The target is a host attachment protein from Bacteroidota, or possibly one domain of it.

Target sequence: MKASIGVWIDKSQARIISPTEILDTIPSDIENRPRYEGEGKEYGRFGNQYMTLEKTKQHRLEHQEVQYLKRIFDVVKSFERIMIFGPAGIKNRLKQHLDGEHLTRGKVIDVVVAEKMTDNQLVAFVREYYAELDTK

Starting minibinder: HFSPAELARGRRQFVEAKAIVDRVRARFRAEGTWSLSAVAREVKRQLRAAGIDPEELRDFLRDNRPPGATPLIIPILQQAASDD

Modelled complex:
């Protein structure tokens, strides 16, 4: 079993990457619908209904995000070192989730901003990251 | 679109930025602690001290990959330009 991985994560998908290859791709299933144009405009007229709809939508998105993070945990829980990278704030949510799990607590060694990469760039980055980390 | 002057400026800034990255990496290795986040934080500090705007350099590197823009150095510079 490979000991060290990188996790590319954005709100669409996570890529699980060893120093030699991409091991898995995990879709998020988080809805990315834009706000309905009328939603905010009708707030004052239908305040309770809008607030209830907004609350229900927020809970659904939060549930979808938690399920996404749990799916990632299930794939990465057996690795020894995890470096997380990606363009958006969800990488910080993944770190928080993994730090809260007994099996992965202490295994997230870095969380790094990164812009979109090709598959070859993903593998090369993870390889060079761990080569740098392990050099003395 | 980058003008010839903007390309020359970005290339000069990258040469200095790469030198900073390489020195900071070597220092953190010698101290026995490595973290890309910690390296990037110090690189950001040194870039600013040298008059290099980390965000300007990041924007240049999105479309321009000069020699030495390796898979490790680019993410370090991207992190250095971040508010994270």
């Amino acid at each position: 079993m490979k000991a060290s991985i990188g996790v590319w994560i954005d709100k669409s998908q996570a890529r699980i990457i060893s120093p030699t290859e991409i091991l898995d791709t995990i879709p998020s299933d988080i809805e990315n619908r834009p706000r309905y144009e009328g939603e905010g405009k009708e707030y004052g007229r239908f305040g309770n209904q809008y607030m209830t709809l907004e609350k229900t939508k927020q809970h659904r998105l939060e549930h979808q995000e938690v399920q996404y993070l749990k799916r990632i945990f299930d794939v990465v829980k057996s690795f020894e070192r995890i470096m997380i990278f990606g363009p958006a704030g969800i990488k910080n949510r993944l770190k928080q989730h993994l730090d809260g799990e007994h099996l992965t607590r202490g295994k997230v060694i870095d969380v790094v901003v990164a812009e979109k990469m090709t598959d070859n760039q993903l593998v090369a980055f993870v390889r060079e990251y761990y080569a740098e980390l392990d050099t003395k | 679109h980058f003008s010839p002057a903007e390309l020359a400026r970005g290339r000069r800034q990258f040469v200095e930025a790469k030198a900073i990255v390489d020195r900071v990496r070597a220092r953190f290795r010698a101290e026995g602690t490595w973290s890309l986040s910690a390296v990037a934080r110090e690189v950001k500090r040194q870039l600013r001290a040298a008059g290099i705007d980390p965000e300007e350099l990041r924007d240049f590197l999105r479309d321009n990959r000069p020699p030495g823009a390796t898979p490790l150095i680019i993410p370090i510079l991207q992190q250095a330009a971040s508010d994270d």

Every structure and binding outcome here is a computed prediction, with no measurement behind it.

Would D84I be considered an affinity-maturing change? D84 ends the binder's final loop and makes no lasting contact with the target. The substitution erodes predicted affinity. I84 finds no steady partner either, so the contacts leave the loss unexplained.

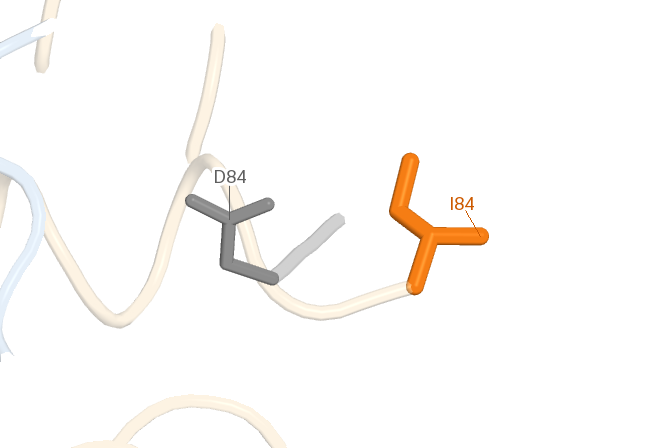
D84I, with the old binder laid onto the new pose, has no target residue close enough to draw; close-ups show old side chains in gray, new ones in orange and target residues in blue. In every panel, a dashed line is a polar contact in that particular model; the description keeps to bonds found in a majority of the models.

Does R29M favour binding or disfavour it? In the binder's first helix, R29 forms a salt bridge with target E132 and rests against target T135. The prediction strongly disfavours it. The variant cannot be placed reliably on the target, probably because methionine, though long and flexible, has no positive charge to offer E132.

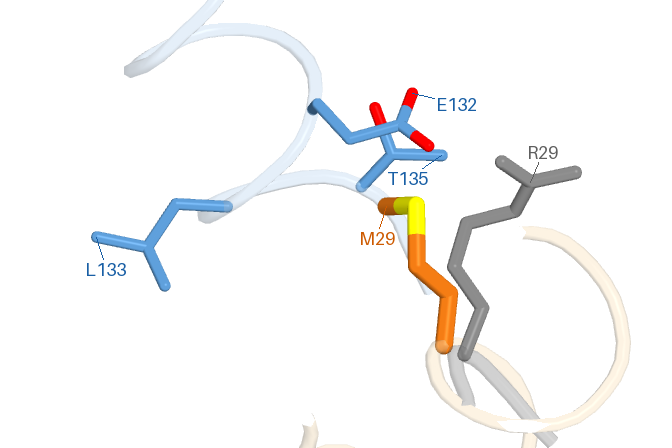
R29M laid onto the earlier pose, beside target E132, L133 and T135.

Does R25K/S37N undermine what the running best already does well? Binder R25, in the first helix, also pairs with target E132, while S37 in the second helix hydrogen-bonds to target D110. Yes, it undermines predicted binding. Yet K25 keeps the salt bridge, N37 bonds to target D110 and the V111 backbone, and binder R29 gains a bond to the target's T135 backbone. These contacts do not explain the decline.

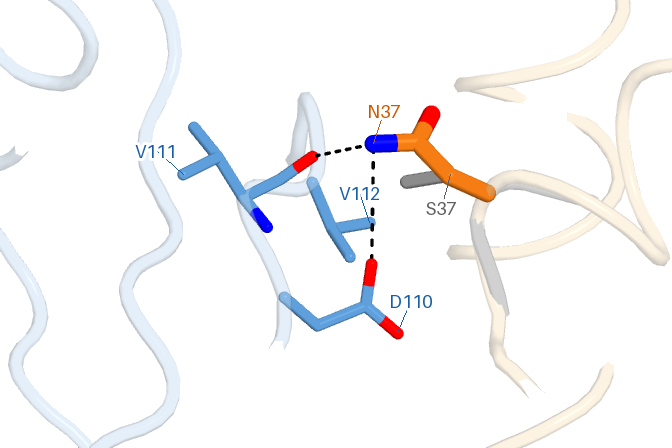
S37N with target D110, V111 and V112.

Might P71D/Q79K be expected to bind more poorly? Binder P71 sits in a loop against target A124 and E128. Q79, in the fourth helix, lies on target V112 and V113 and hydrogen-bonds to the latter's backbone. Yes, far poorer binding is expected, and no dependable pose emerges. Aspartate may repel E128, and lysine lacks glutamine's amide for pairing with a backbone; either could be responsible.

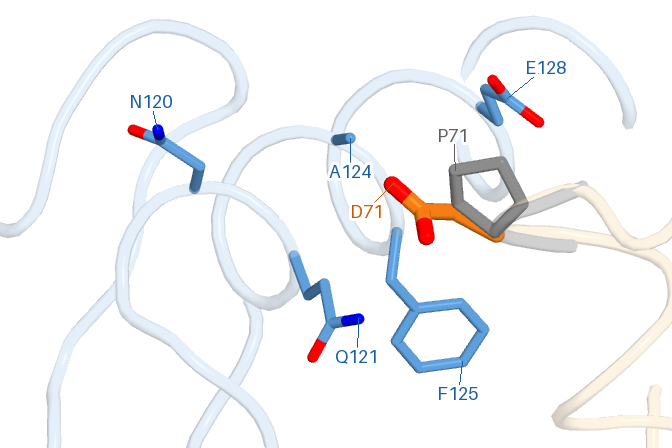
P71D laid onto the earlier pose, with target N120, Q121, A124, F125 and E128.

Would T70S/P71A mature affinity? In the binder's loop, T70 only grazes target E128, while P71 leans on target A124 and E128. Yes, predicted affinity improves, and this becomes the running best. S70 hydrogen-bonds to E128, and A71 keeps the packing while adding a backbone bond to that glutamate. Binder L72 loses its own bond to E128 but gains contact with target Y129. The rearranged hydrogen bonds may help, though this variant cannot divide the credit between its substitutions.

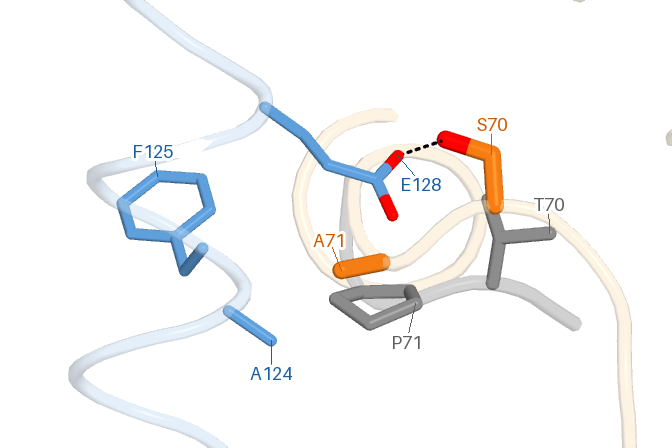
T70S/P71A with target A124, F125 and E128.

Is binding favoured or disfavoured by L36N/R65M? L36, in the binder's second helix, nestles against target V112, F125 and Y129 and bonds through its backbone to target D110. Binder loop residue R65 merely brushes target Q121. Modelled binding is heavily disfavoured, with no trustworthy placement. A polar asparagine on that hydrophobic patch is the likelier cause, although R65M may contribute.

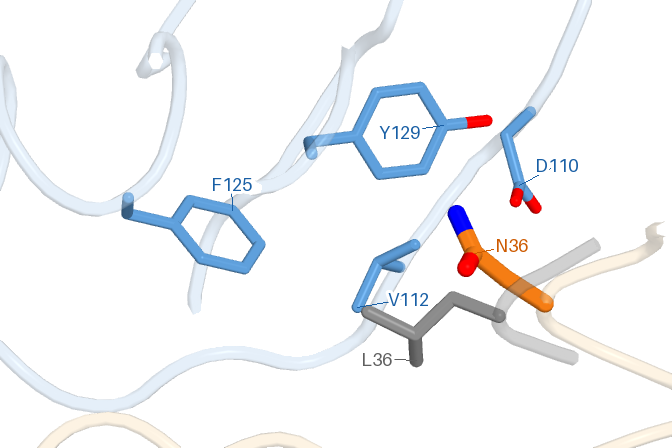
L36N laid onto the earlier pose, among target D110, V112, F125 and Y129.

Does R25E/S35T undermine the strengths of the running best? Binder R25 has its salt bridge to target E132, and loop residue S35 skims target D110. No, the pair is predicted to build on them, and both substitutions are carried forward.

The contacts do not explain this gain. E25 puts a negative charge near E132, and T35 only lightly touches target I109, D110 and Y129. Binder S70 and A71 also lose their hydrogen bonds to target E128, and A71 comes away from target A124. Evidently the salt bridge at position 25 is dispensable here.

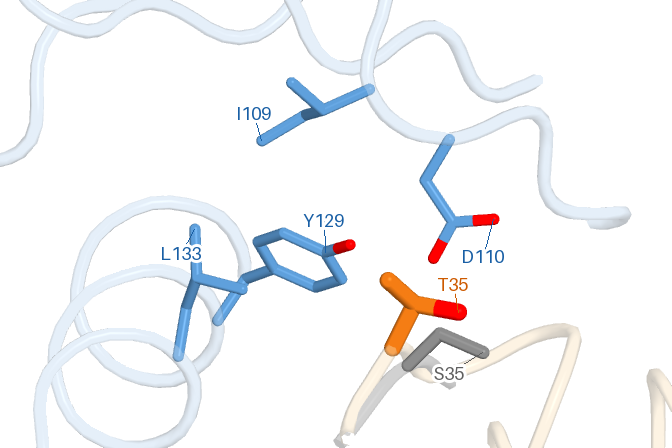
S35T with target I109, D110, Y129 and L133.

Should we expect S37Y/L72A to bind more poorly? Binder S37 holds target D110 through both backbone and side chain, and loop residue L72 lies across target F125, E128 and E132. Yes, much poorer binding is expected. The variant has no reliable pose. Tyrosine may be too bulky for the serine's place, while alanine removes most of leucine's packing surface.

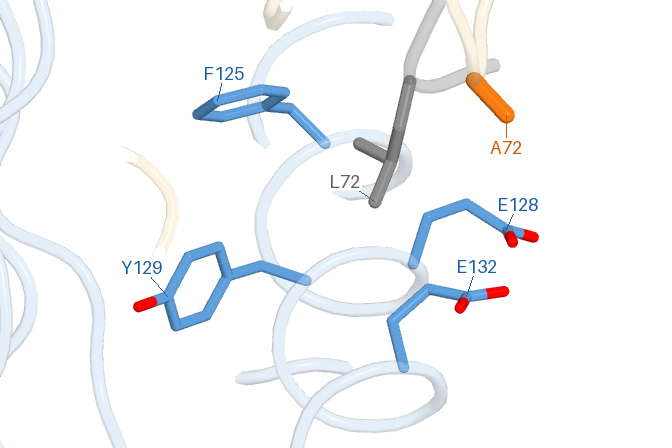
L72A laid onto the earlier pose, with target F125, E128, Y129 and E132.

Would S37M count as affinity maturation? This time the binder's serine, with its hydrogen bonds to target D110, is replaced alone. No, predicted affinity erodes sharply. M37 only grazes target D110, V111 and V112, and new contacts from binder A71 and L72 do not compensate. The likely loss is a compact polar anchor on the target's strand, which methionine cannot reproduce.

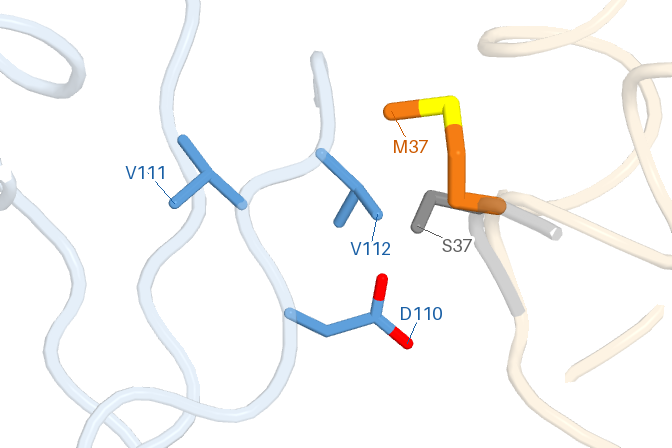
S37M with target D110, V111 and V112.

Does A19R/T35N help binding or hinder it? A19, in the binder's first helix, has no regular partner, and T35 brushes target I109, D110 and Y129. It greatly hinders predicted binding. R19 finds no partner either, N35 settles against D110, and binder Q79 picks up target V112. The contacts offer no clear reason for so large a drop.

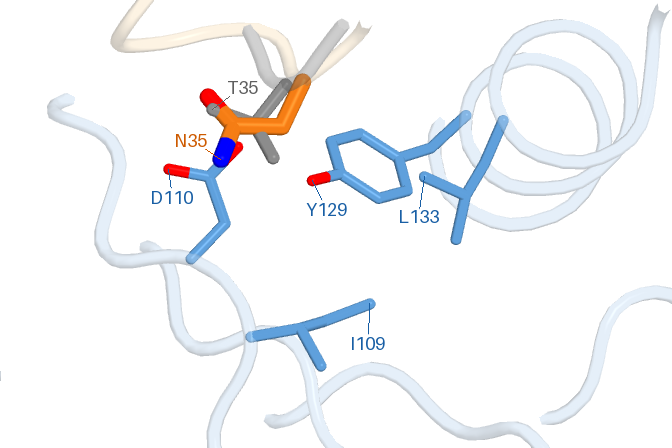
T35N with target I109, D110, Y129 and L133.

Does E25L/A71V undercut the running best? Binder E25 sits near the like-charged target E132, and A71 now has only slight contact with target E128. Yes, computed binding suffers badly. L25 rests on E132, V71 meets target A124, F125 and E128, and binder T35, L72 and Q79 all add packing. The cause is unclear, but more contact evidently need not mean a better prediction.

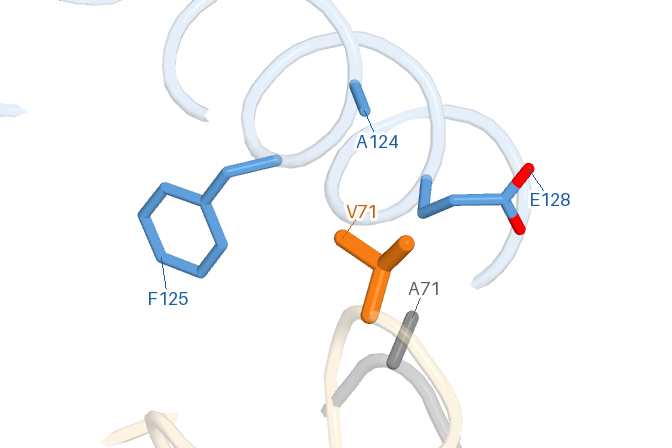
A71V with target A124, F125 and E128.

Might E25A/P75N bind the target less well? It removes the binder's charge near target E132, along with a fourth-helix proline that lies against target F125. Yes, poorer binding is expected. A25 hardly reaches E132, N75 still meets F125, and binder R29, S37 and A71 gain contacts. A polar amide may suit the aromatic ring less well than proline does, though the two substitutions cannot be separated here.

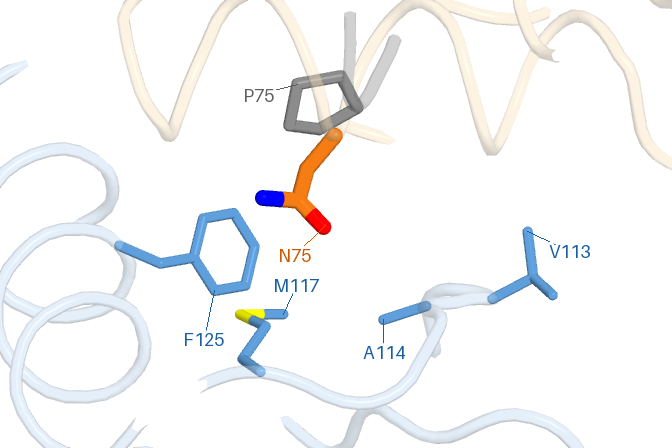
P75N with target V113, A114, M117 and F125.

Would E25N be an affinity-maturing change? It swaps the binder's acid beside target E132 for a shorter, neutral amide. No, predicted affinity stays about flat, and the running best keeps E25. N25 just brushes E132, while binder R29, A71 and L72 add packing. This suggests that a negative charge is not required at position 25, and that removing it brings no clear benefit.

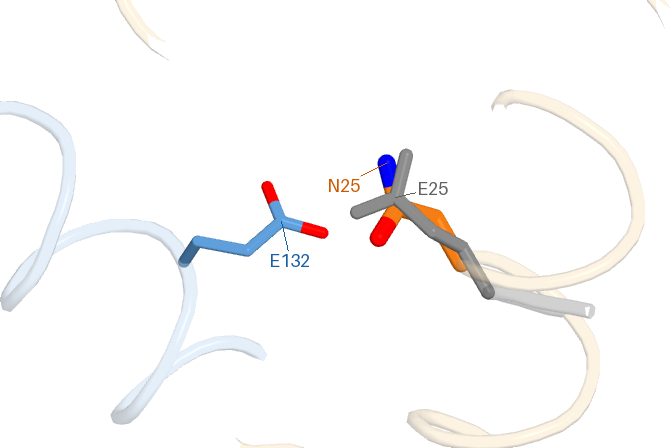
E25N with target E132.

Does E25M favour binding or disfavour it? The same binder glutamate next to target E132 now gives way to a long, nonpolar side chain. It strongly disfavours predicted binding. M25 lies against E132, and binder A71 and L72 gain contacts, none of which accounts for the loss. Together with the leucine and asparagine variants, this hints that the position tolerates a polar group better than a large greasy one.

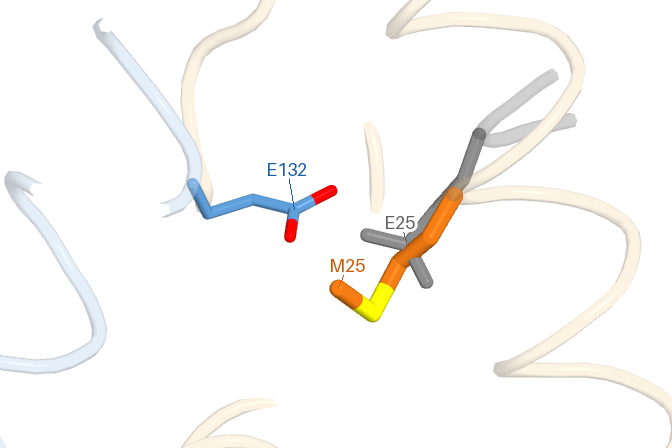
E25M with target E132.

Does A71P undermine what has been gained? It restores the binder's original proline where alanine only grazes target E128. No, it builds on the predicted gains and becomes the running best. P71 only skims target E128 and E132, so the benefit may come from stiffening the loop. The result also hints that T70S drove the earlier T70S/P71A improvement, although the binder has changed elsewhere since then.

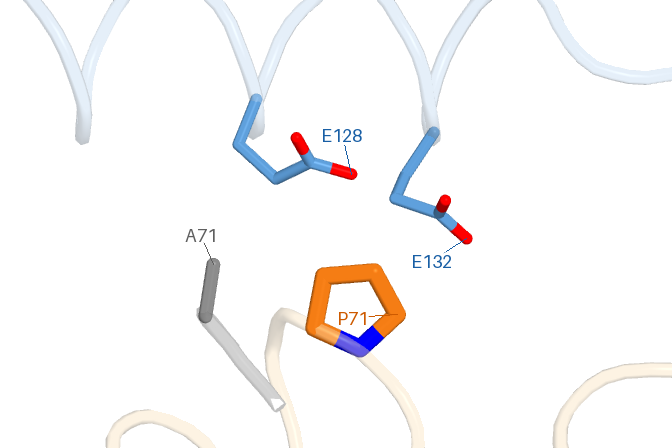
A71P with target E128 and E132.

Might R62L/S82R be expected to weaken binding? R62, in the binder's third helix, forms a salt bridge with target E115, and S82 in the final loop sits against target V113. Yes, far weaker binding is expected. L62 has no lasting contact, while R82 stays on V113. The missing salt bridge is the obvious suspect, but arginine's bulk at position 82 could also matter.

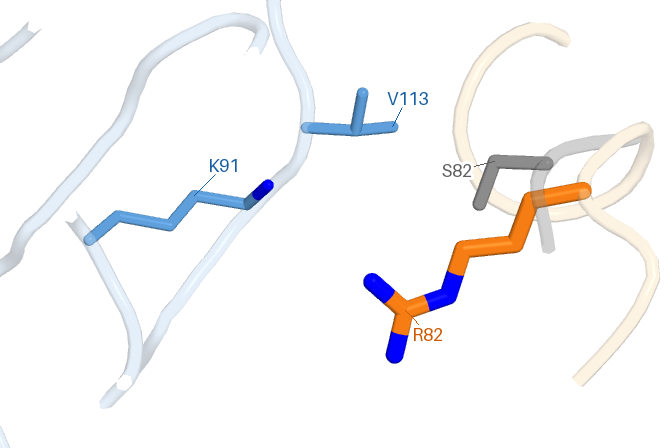
S82R with target K91 and V113.

Would P75V mature affinity? Here the binder proline resting on target F125 is changed by itself. No, predicted affinity erodes. V75 touches target A114 as well as F125, and binder P71, L72 and Q78 gain contacts, but R29 loses a hydrogen bond to the target's E132 backbone. Since the asparagine variant also falls short, proline may matter for the shape it gives the backbone.

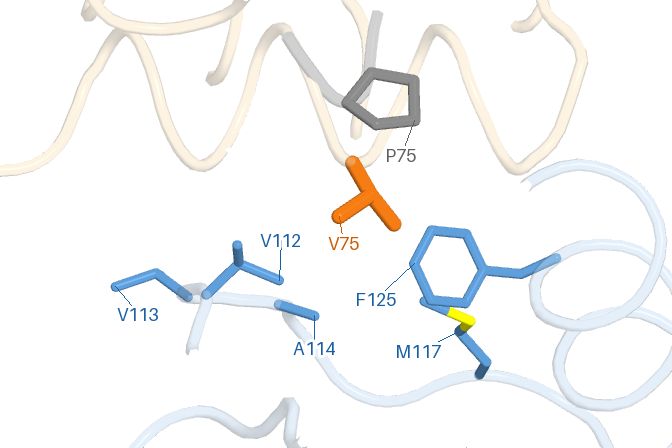
P75V with target V112, V113, A114, M117 and F125.

Does L36N/L72M work for binding or against it? Binder L36 covers target V112, F125 and Y129, and L72 covers target F125, E128 and E132. The prediction is heavily against it, and no convincing pose is found. Methionine is a fairly conservative replacement for leucine, and both variants containing L36N fare alike. That points to position 36, though it is never changed alone.

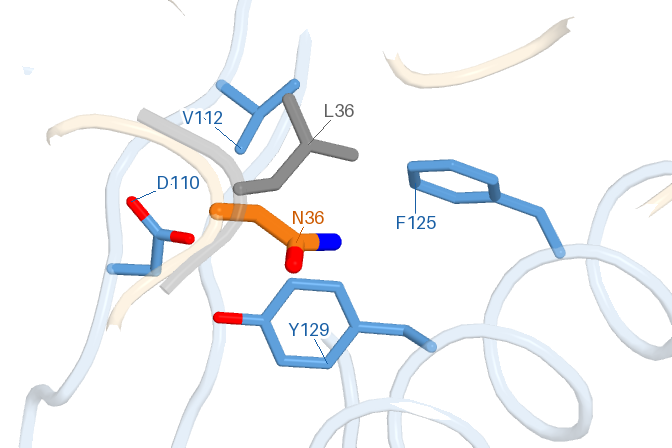
L36N, from L36N/L72M, laid onto the earlier pose with target D110, V112, F125 and Y129.

Does R29K/Q79S undermine what the running best does well? Binder R29 grips target E132 by a salt bridge and a bond to its backbone, and touches target T135. Q79 lies on target V113 and hydrogen-bonds to its backbone. Yes, predicted binding is severely undermined. K29 keeps the salt bridge and bonds to the E132 and T135 backbones, whereas S79 loses steady contact. Serine is probably too short to reach the strand, although lysine may also be an imperfect stand-in for arginine.

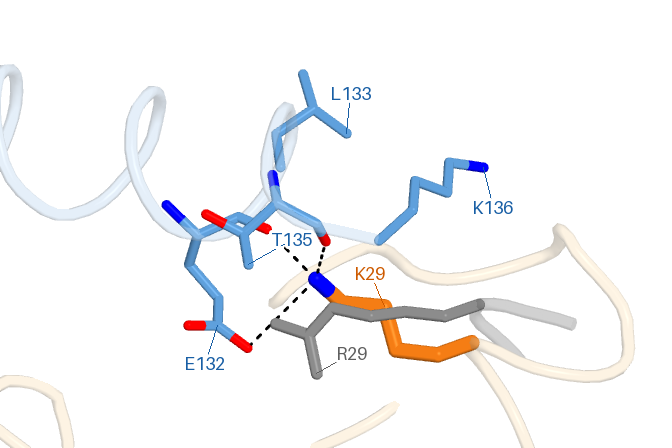
R29K with target E132, L133, T135 and K136.

The best design overall is R25E/S35T/T70S, with position 71 back at its original proline. It has a confidently modelled interface and is predicted to bind far better than the starting design.

Final sequence: HFSPAELARGRRQFVEAKAIVDRVEARFRAEGTWTLSAVAREVKRQLRAAGIDPEELRDFLRDNRPPGASPLIIPILQQAASDD

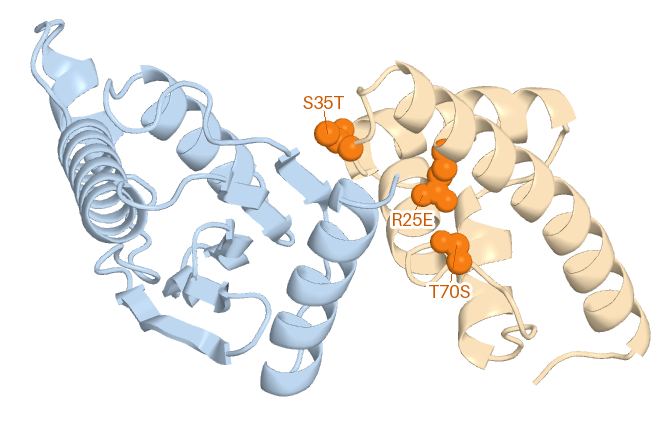
The final complex, with the target in pale blue, the binder in pale orange and the R25E/S35T/T70S side chains as orange spheres.

The predictions favour a binder that covers the target's hydrophobic patch and pins down its edges with polar contacts. Binder L36 lies on target V112, F125 and Y129, supported by L72 and P75 on F125. Leucine looks well suited at 36 and 72, and proline at 75. Binder W34 covers target Y129 and L133, though no variant tests it.

Around that patch, the predictions favour arginine at binder position 29 for target E132 and a small, hydrogen-bonding serine at 37 for target D110. Paired substitutions also suggest keeping arginine at 62 for target E115 and glutamine at 79 to reach the target's V113 backbone. In the binder's loops, proline is preferred to alanine at 71, while T35 and S70 are supported only as members of improving pairs. Position 25 does about equally well with glutamate or asparagine.

The changes to avoid, on these predictions, are removing the charge at binder position 29, adding bulk at 37, putting a large hydrophobic side chain at 25 and, probably, making 36 polar or shortening 79. Extra contacts alone are a poor guide, since several variants gain them and are still predicted to bind worse.